# Designing a minibinder for a STAS domain protein

The starting design is an 88-residue helical minibinder aimed at a STAS domain-containing protein from Gammaproteobacteria. Every structure and outcome here is a computational prediction, untested in the laboratory.

Target: MNTIKDDKYMVVYQPEQANIIFSGSFMLNGTSAYEPILELMKTAAEEQTINPLTIDIRQLQFINSSGINMMTKFVMYITEVKQLKTEVILLITQTTTWQRKLSINLQRLMPSLQEKLA

Starting design: SRFAENLEEFKEEGGDQRILFVQLIILDAMVDLMEENPDIDPEELLDEFEELGNKFEEKFEEAEDDEEGLEAFRELLEELEEIVRRFQ

Modelled complex:
Amino acid sequence: MNTIKDDKYMVVYQPEQANIIFSGSFMLNGTSAYEPILELMKTAAEEQTINPLTIDIRQLQFINSSGINMMTKFVMYITEVKQLKTEVILLITQTTTWQRKLSINLQRLMPSLQEKLA
Amino acid sequence: SRFAENLEEFKEEGGDQRILFVQLIILDAMVDLMEENPDIDPEELLDEFEELGNKFEEKFEEAEDDEEGLEAFRELLEELEEIVRRFQ
């Protein structure tokens, strides 16, 4: 239902599992190219009122500067919208150093963000 | 020092991991600046740091050897320090 994909990357929103899965290499050119993905994530956060929304980046192999900015904008959106009660889990690969560094900084921007290691 | 540690860690990374490492240095610096200066418009910081990251990505991808890659990283760190000073 909510899939954004290309030859090199995919984002899949699974509403029934409260899950967004990122996979592949994100090298989209500029912030405007990421807007559909950001809007998907915001929509998911607004829709998921019972179960925590999981952002699964275990299959994310690469992300460029604009993509990290998009992730930053998402967590800032959650902290700014007071009506939004959605719990968010960032699911990362246990052995991936860059994903841990990303998680740490996203938690600084959104203190309620939960990290899950797999 | 933080600068020397970043340079050593950069040298230890290879390929796409170097780019990811740099993007996370940039993110870390941006978040530090936001925490230290809550009055700054976050959109301005995001714009500045996105441009910095894109500039590094272009220079690093154009680099023909390790020396050019290290120079791109040195330039990135110098520009990062300049941006931080401007917003403090």

Binder helix 2 lays nonpolar side chains against the target's F62, I68, W98 and L102, and acidic ones beside its R108. Helix 3 covers the target from S65 to M76, while helix 1 adds a salt bridge. Below, changed residues are always the binder's, and the partners they touch are the target's.

## Variant 1

Q: L20 touches F62, I63 and W98, L27 meets I68 and N105, F49 grazes S65, and E57 hydrogen-bonds to S65's backbone. What follows L20->F, L27->V, F49->E and E57->G?

A: The variant ranks far worse than the start. The binder shifts, moving F20 toward I68 and L102, V27 to L109 and E49 to T72, while G57 loses contact. Reshaping so much of the face probably disrupts its fit.

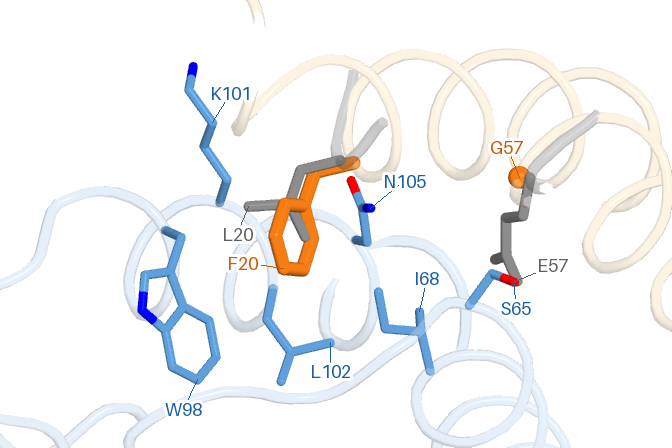
L20->F and E57->G near target S65, I68 and W98, with the old binder overlaid on the new pose (old side chains gray, new orange, target residues blue). Throughout, dashed lines are the polar contacts of just the one model drawn; a bond that most other predictions lack is treated as absent in the text.

## Variant 2

Q: E9 in helix 1 forms a salt bridge with K101, as D28 in helix 2 does with R108. What if E9->Q and D28->Q remove their charges?

A: The ranking is essentially unchanged, and the start remains the current lead. Both bridges disappear, suggesting that neither is essential.

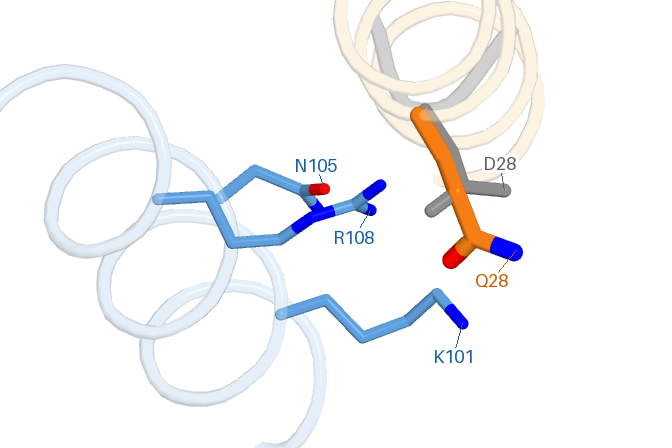
D28->Q beside target K101, N105 and R108.

## Variant 3

Q: In helix 3, E43 brushes K73, while L46 rests against N69, T72 and K73. How do E43->M and L46->F fare?

A: They underperform in silico. M43 stays peripheral, and F46 reaches M76 but loses N69, including a backbone hydrogen bond. A rigid ring may fit here less well than leucine.

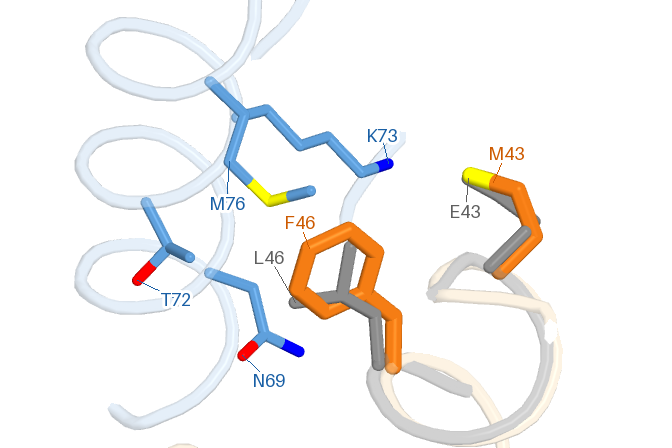
L46->F and E43->M with target N69, T72, K73 and M76.

## Variant 4

Q: F21 skims K101, E35 pairs with R108, and G53 and E57 lie at S65. What comes of F21->I, E35->I, G53->F and E57->R?

A: The calculation disfavors them. I35 touches R108 without a salt bridge, F53 leans on S65, and I21 and R57 find no stable partner. Binder L46 and E50 lose backbone hydrogen bonds, so the added bulk may displace helix 3.

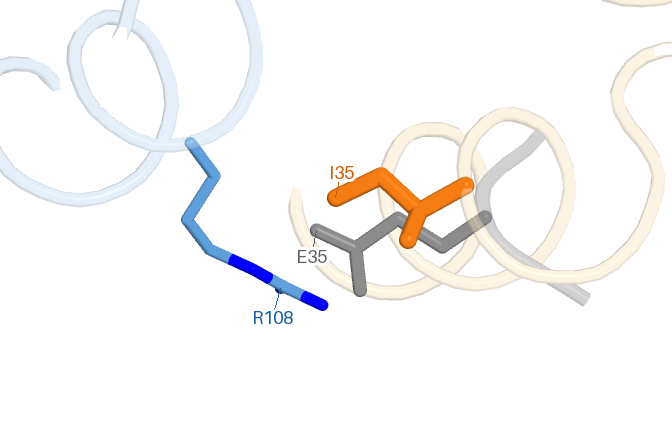
E35->I next to target R108.

## Variant 5

Q: L27 lies against I68 and N105, and G53 only just reaches S65. What happens with L27->F and G53->L?

A: This pair ranks much worse. F27 adds L102, L106 and L109, yet binder L46 loses contact with T72 and K73. L53 gains nothing, and may unsettle helix 3 where glycine leaves room.

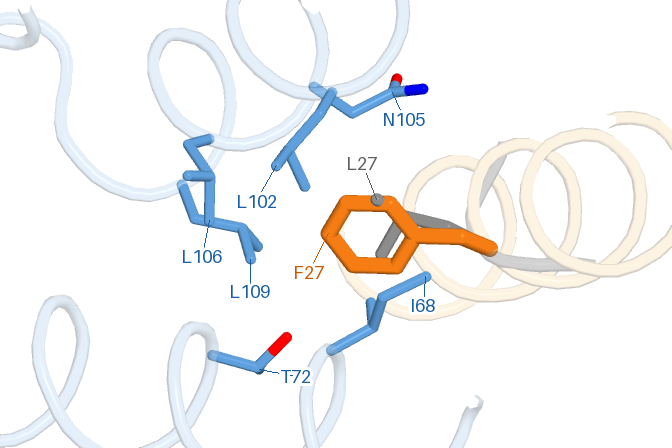
L27->F among target I68, L102, L106 and L109.

## Variant 6

Q: Early in helix 2, D16 touches F62, and L20 covers F62, I63 and W98. What do D16->E and L20->P do?

A: They are computed to be unfavorable. Both positions keep F62, but P20 loses I63. Proline lacks the backbone NH that helices use, so it may distort this segment.

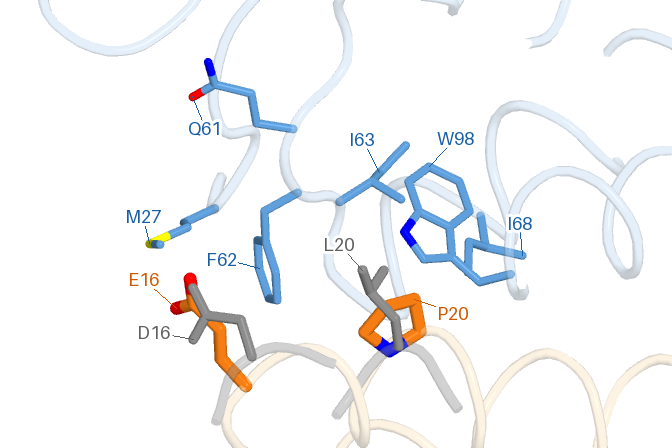
L20->P and D16->E with target F62, I63 and W98.

## Variant 7

Q: M30 in helix 2 grazes T72, and E57 in helix 3 bonds to the backbone of S65. How about M30->A and E57->Q?

A: The variant outperforms the start in silico and becomes the current lead, carrying both changes forward. A30 has no lasting contact, and Q57 lightly touches F62 and N64. Binder F21 gains K101, while Q23 gains N64 and a bond to I63's backbone. Those gains also appear in variant 5, so the contacts do not explain the improvement.

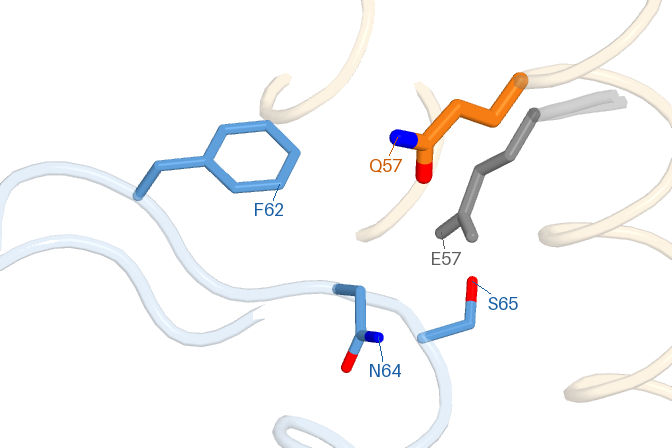
E57->Q near target F62, N64 and S65.

## Variant 8

Q: In helix 2, Q17 brushes W98, and L24 sits among W98, K101 and L102. Do Q17->K and L24->M matter?

A: The variant ranks level with the current lead and is not kept. K17 has no steady partner, while M24 retains leucine's contacts and adds I68. This patch seems to accept either nonpolar chain.

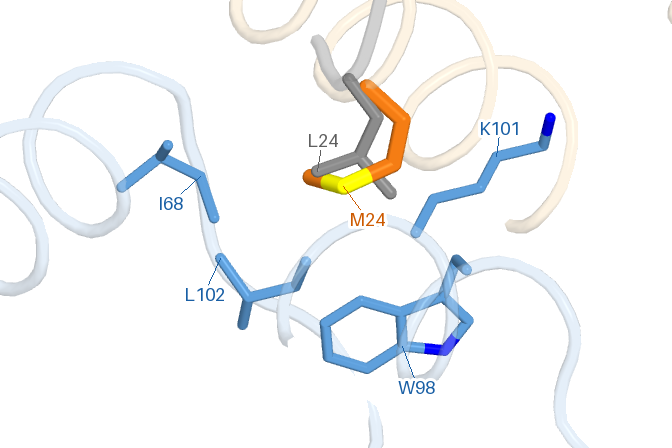
L24->M among target I68, W98, K101 and L102.

## Variant 9

Q: L20 contacts F62, I63 and W98, and D32 pairs with R108. What results from L20->Y and D32->E?

A: The calculation strongly disfavors the pair. Y20 bonds to Q61's backbone but loses I63, and E32 loses the salt bridge. The large ring, the longer acid or both could be responsible.

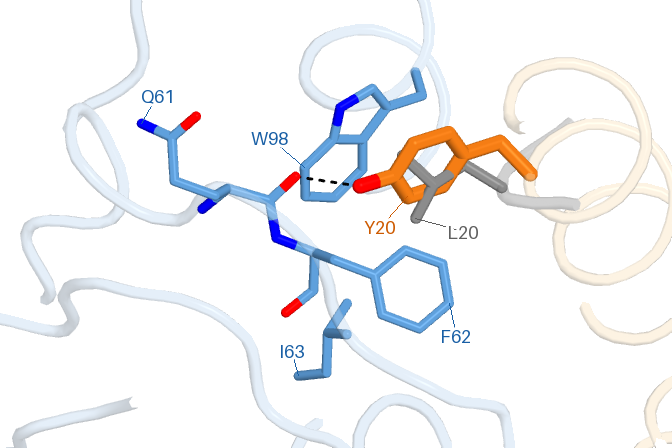
L20->Y with target Q61, F62 and W98.

## Variant 10

Q: L20 and L24 flank W98, L27 meets I68, and E35 pairs with R108. Where do L20->Q, L24->M, L27->F and E35->L leave the design?

A: It ranks about the same, so the current lead stays. Q20 hydrogen-bonds to I63's backbone, M24 adds I68, F27 adds L102 and L106, and L35 touches R108 without a charge. Gains and losses may cancel. Tolerance of F27 here casts suspicion on L53 in variant 5.

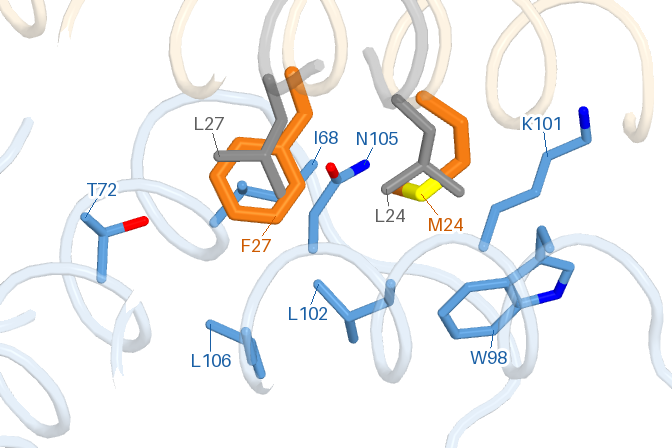
L24->M and L27->F with target I68, W98, L102 and L106.

## Variant 11

Q: D16 and L20 share F62, L24 touches L102, and L27 meets I68 and N105. What about D16->L, L20->Q, L24->M and L27->Q?

A: The set is computed to be neutral and is not adopted. L16 adds target M27, Q20 bonds to I63's backbone, M24 adds I68, and Q27 bonds to T72. Hydrogen bonds lost by binder Q23 and E50 may offset these gains.

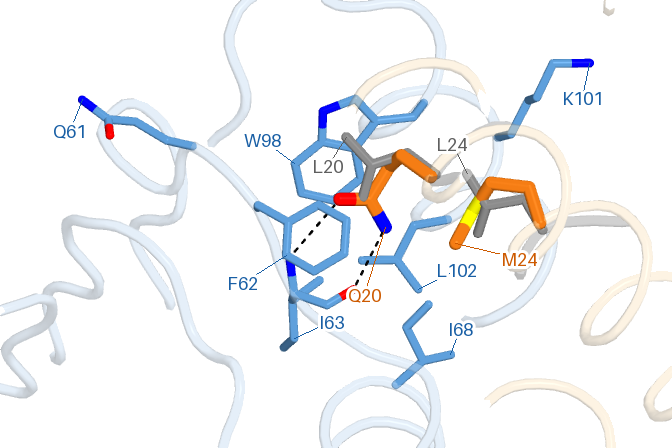
L24->M and L20->Q near target F62, I63, I68 and W98.

## Variant 12

Q: I19 and L20 rest on F62, E35 pairs with R108, and G53 skims S65. How do I19->Y, L20->V, E35->W and G53->I compare?

A: They underperform by a wide margin in silico. Y19 keeps F62, but V20 loses I63 and W35 scarcely reaches R108. I53 presses on S65 while binder L46 loses T72, again suggesting a displaced helix 3.

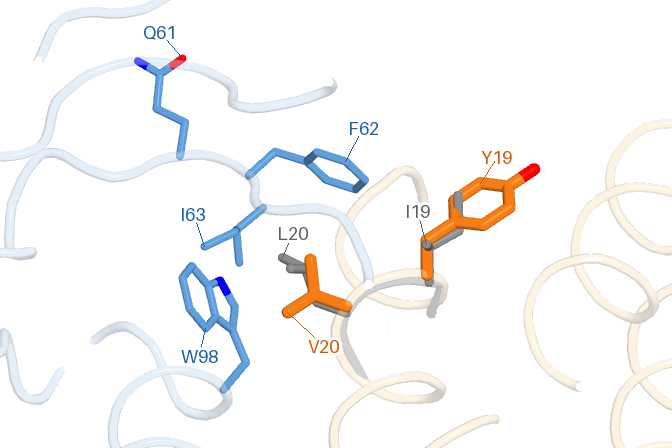
L20->V and I19->Y beside target F62, I63 and W98.

## Variant 13

Q: E9 pairs with K101, L20 touches W98, Q23 bonds to I63's backbone, and G53 lies near S65. What follows E9->D, L20->V, Q23->Y and G53->W?

A: The variant ranks far worse. No reliable binding arrangement is predicted, so contacts cannot explain it, though crowding by two new rings near target S65 is plausible.

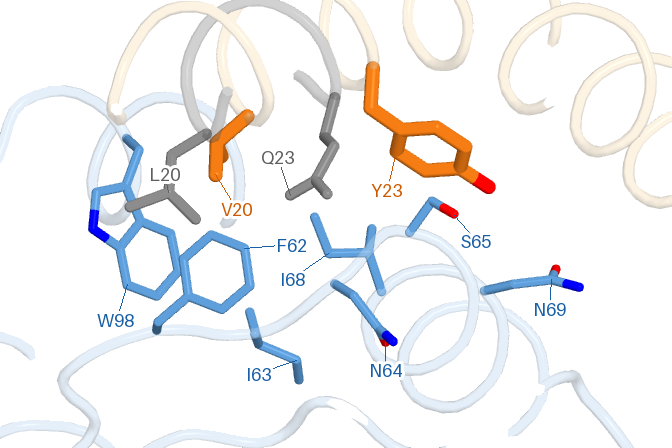
Q23->Y and L20->V with target F62, N64, S65 and W98.

## Variant 14

Q: L20 covers F62, I63 and W98, while in helix 3 D47 grazes N69, and G53 and N54 graze S65. What do L20->F, D47->E, G53->A and N54->D bring?

A: They are computed to be highly unfavorable. F20 keeps leucine's partners, E47 loses contact, A53 stays marginal and D54 bonds to S65. Binder D16, Q23 and L27 each lose a contact, perhaps because extra bulk at 20 or 53 lifts helix 2.

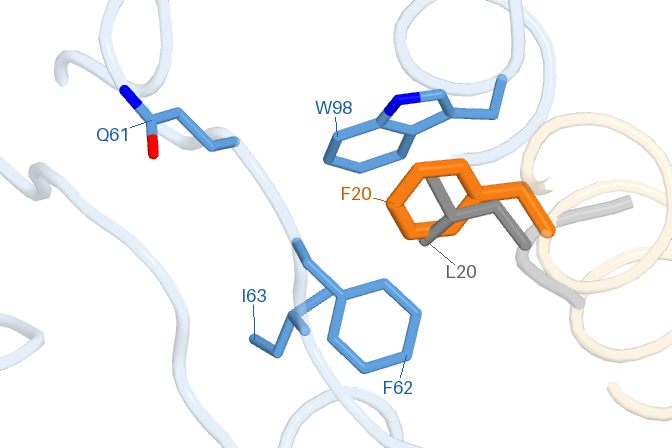
L20->F against target F62, I63 and W98.

## Variant 15

Q: L20 sits at F62, I63 and W98, and V31, further along helix 2, at N105, R108 and L109. How do L20->R and V31->T fare?

A: The calculation heavily disfavors them. R20 keeps W98 and bonds to Q61's backbone but leaves F62 and I63, while T31 bonds to N105. The new bonds may not repay the cost of burying polar groups.

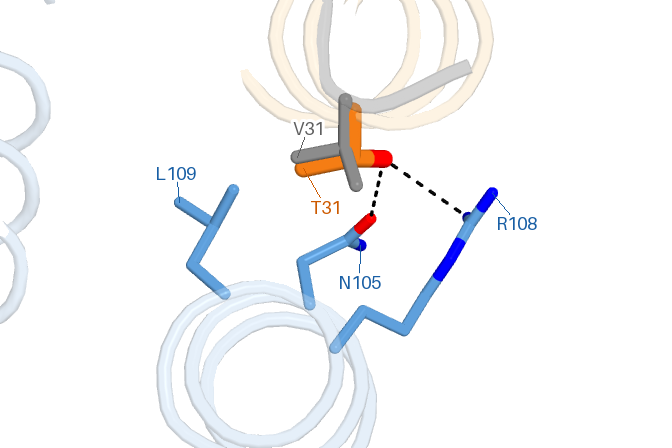
V31->T beside target N105, R108 and L109.

## Variant 16

Q: D16 and L20 touch F62, Q23 bonds to I63's backbone, and D28 pairs with R108. What comes of D16->L, L20->Q, Q23->L and D28->S?

A: The variant ranks better and becomes the current lead with all four changes. L16, Q20 and L23 gather around F62, Q20 takes over the bond to I63, and S28 gives up the salt bridge. Swapping leucine and glutamine plausibly preserves the backbone bond while giving F62 more nonpolar cover, though no single change can be credited.

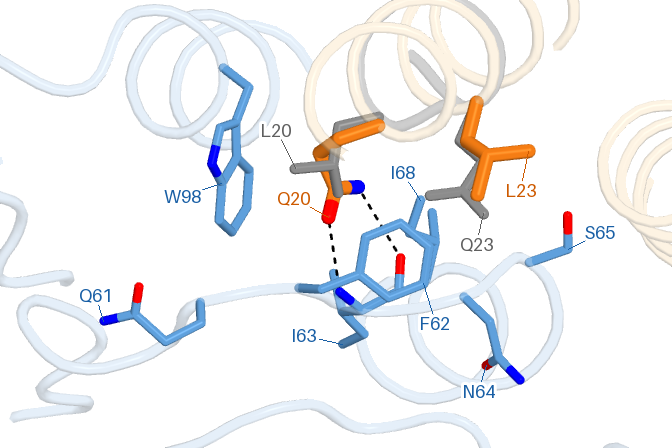
L20->Q and Q23->L with target F62, I63, N64 and W98.

## Variant 17

Q: I19, Q20 and L23 surround F62, and L46 meets N69 and T72. What happens with I19->F, Q20->H, L23->Y and L46->F?

A: The variant ranks worse than the current lead. F19 and H20 preserve the earlier contacts, but Y23 leaves F62 for S65 and I68, and F46 again loses N69. The rings at 23 and 46 may be too bulky for the leucine sites.

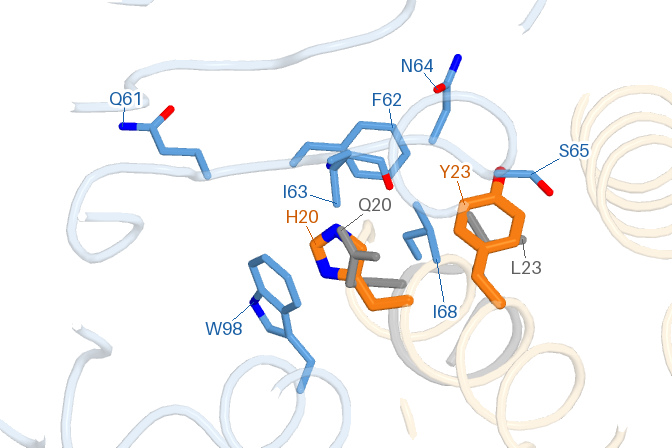
Q20->H and L23->Y near target F62, I63, S65 and I68.

## What this target wants

The best design is variant 16, which carries D16->L, L20->Q, Q23->L, D28->S, M30->A and E57->Q.

Final design: SRFAENLEEFKEEGGLQRIQFVLLIILSAAVDLMEENPDIDPEELLDEFEELGNKFQEKFEEAEDDEEGLEAFRELLEELEEIVRRFQ

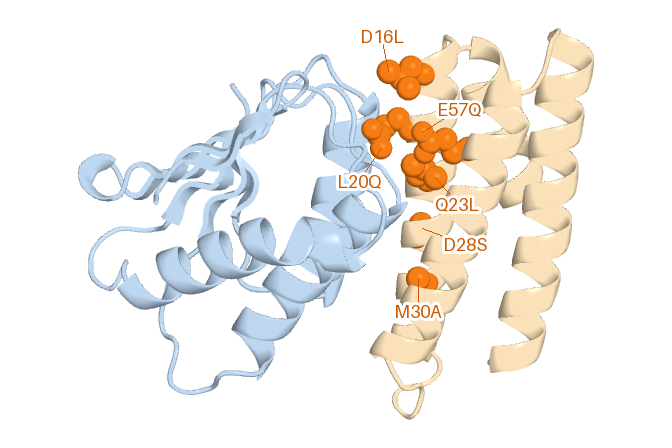
The final complex, with the target pale blue, the binder pale orange and side chains that differ from the start as orange spheres.

The predictions favor a helix 2 with aliphatic side chains at 16, 19 and 23 around target F62, and glutamine at 20 bonding to the backbone of I63. Nonpolar residues at 24, 27 and 31 continue the interface across W98, I68 and L109, with some latitude at 24 and 27. Acids at 32 and 35 pair with R108, whereas those at 9 and 28 appear dispensable. On helix 3, the favored design keeps leucine at 46 against N69 and T72, glutamate at 50 for hydrogen bonds, and glycine at 53.

The calculations argue against any side chain at 53, phenylalanine at 46, and aromatic residues, proline, valine or arginine at 20. Every variant with one of these ranks worse, although each also carries other changes.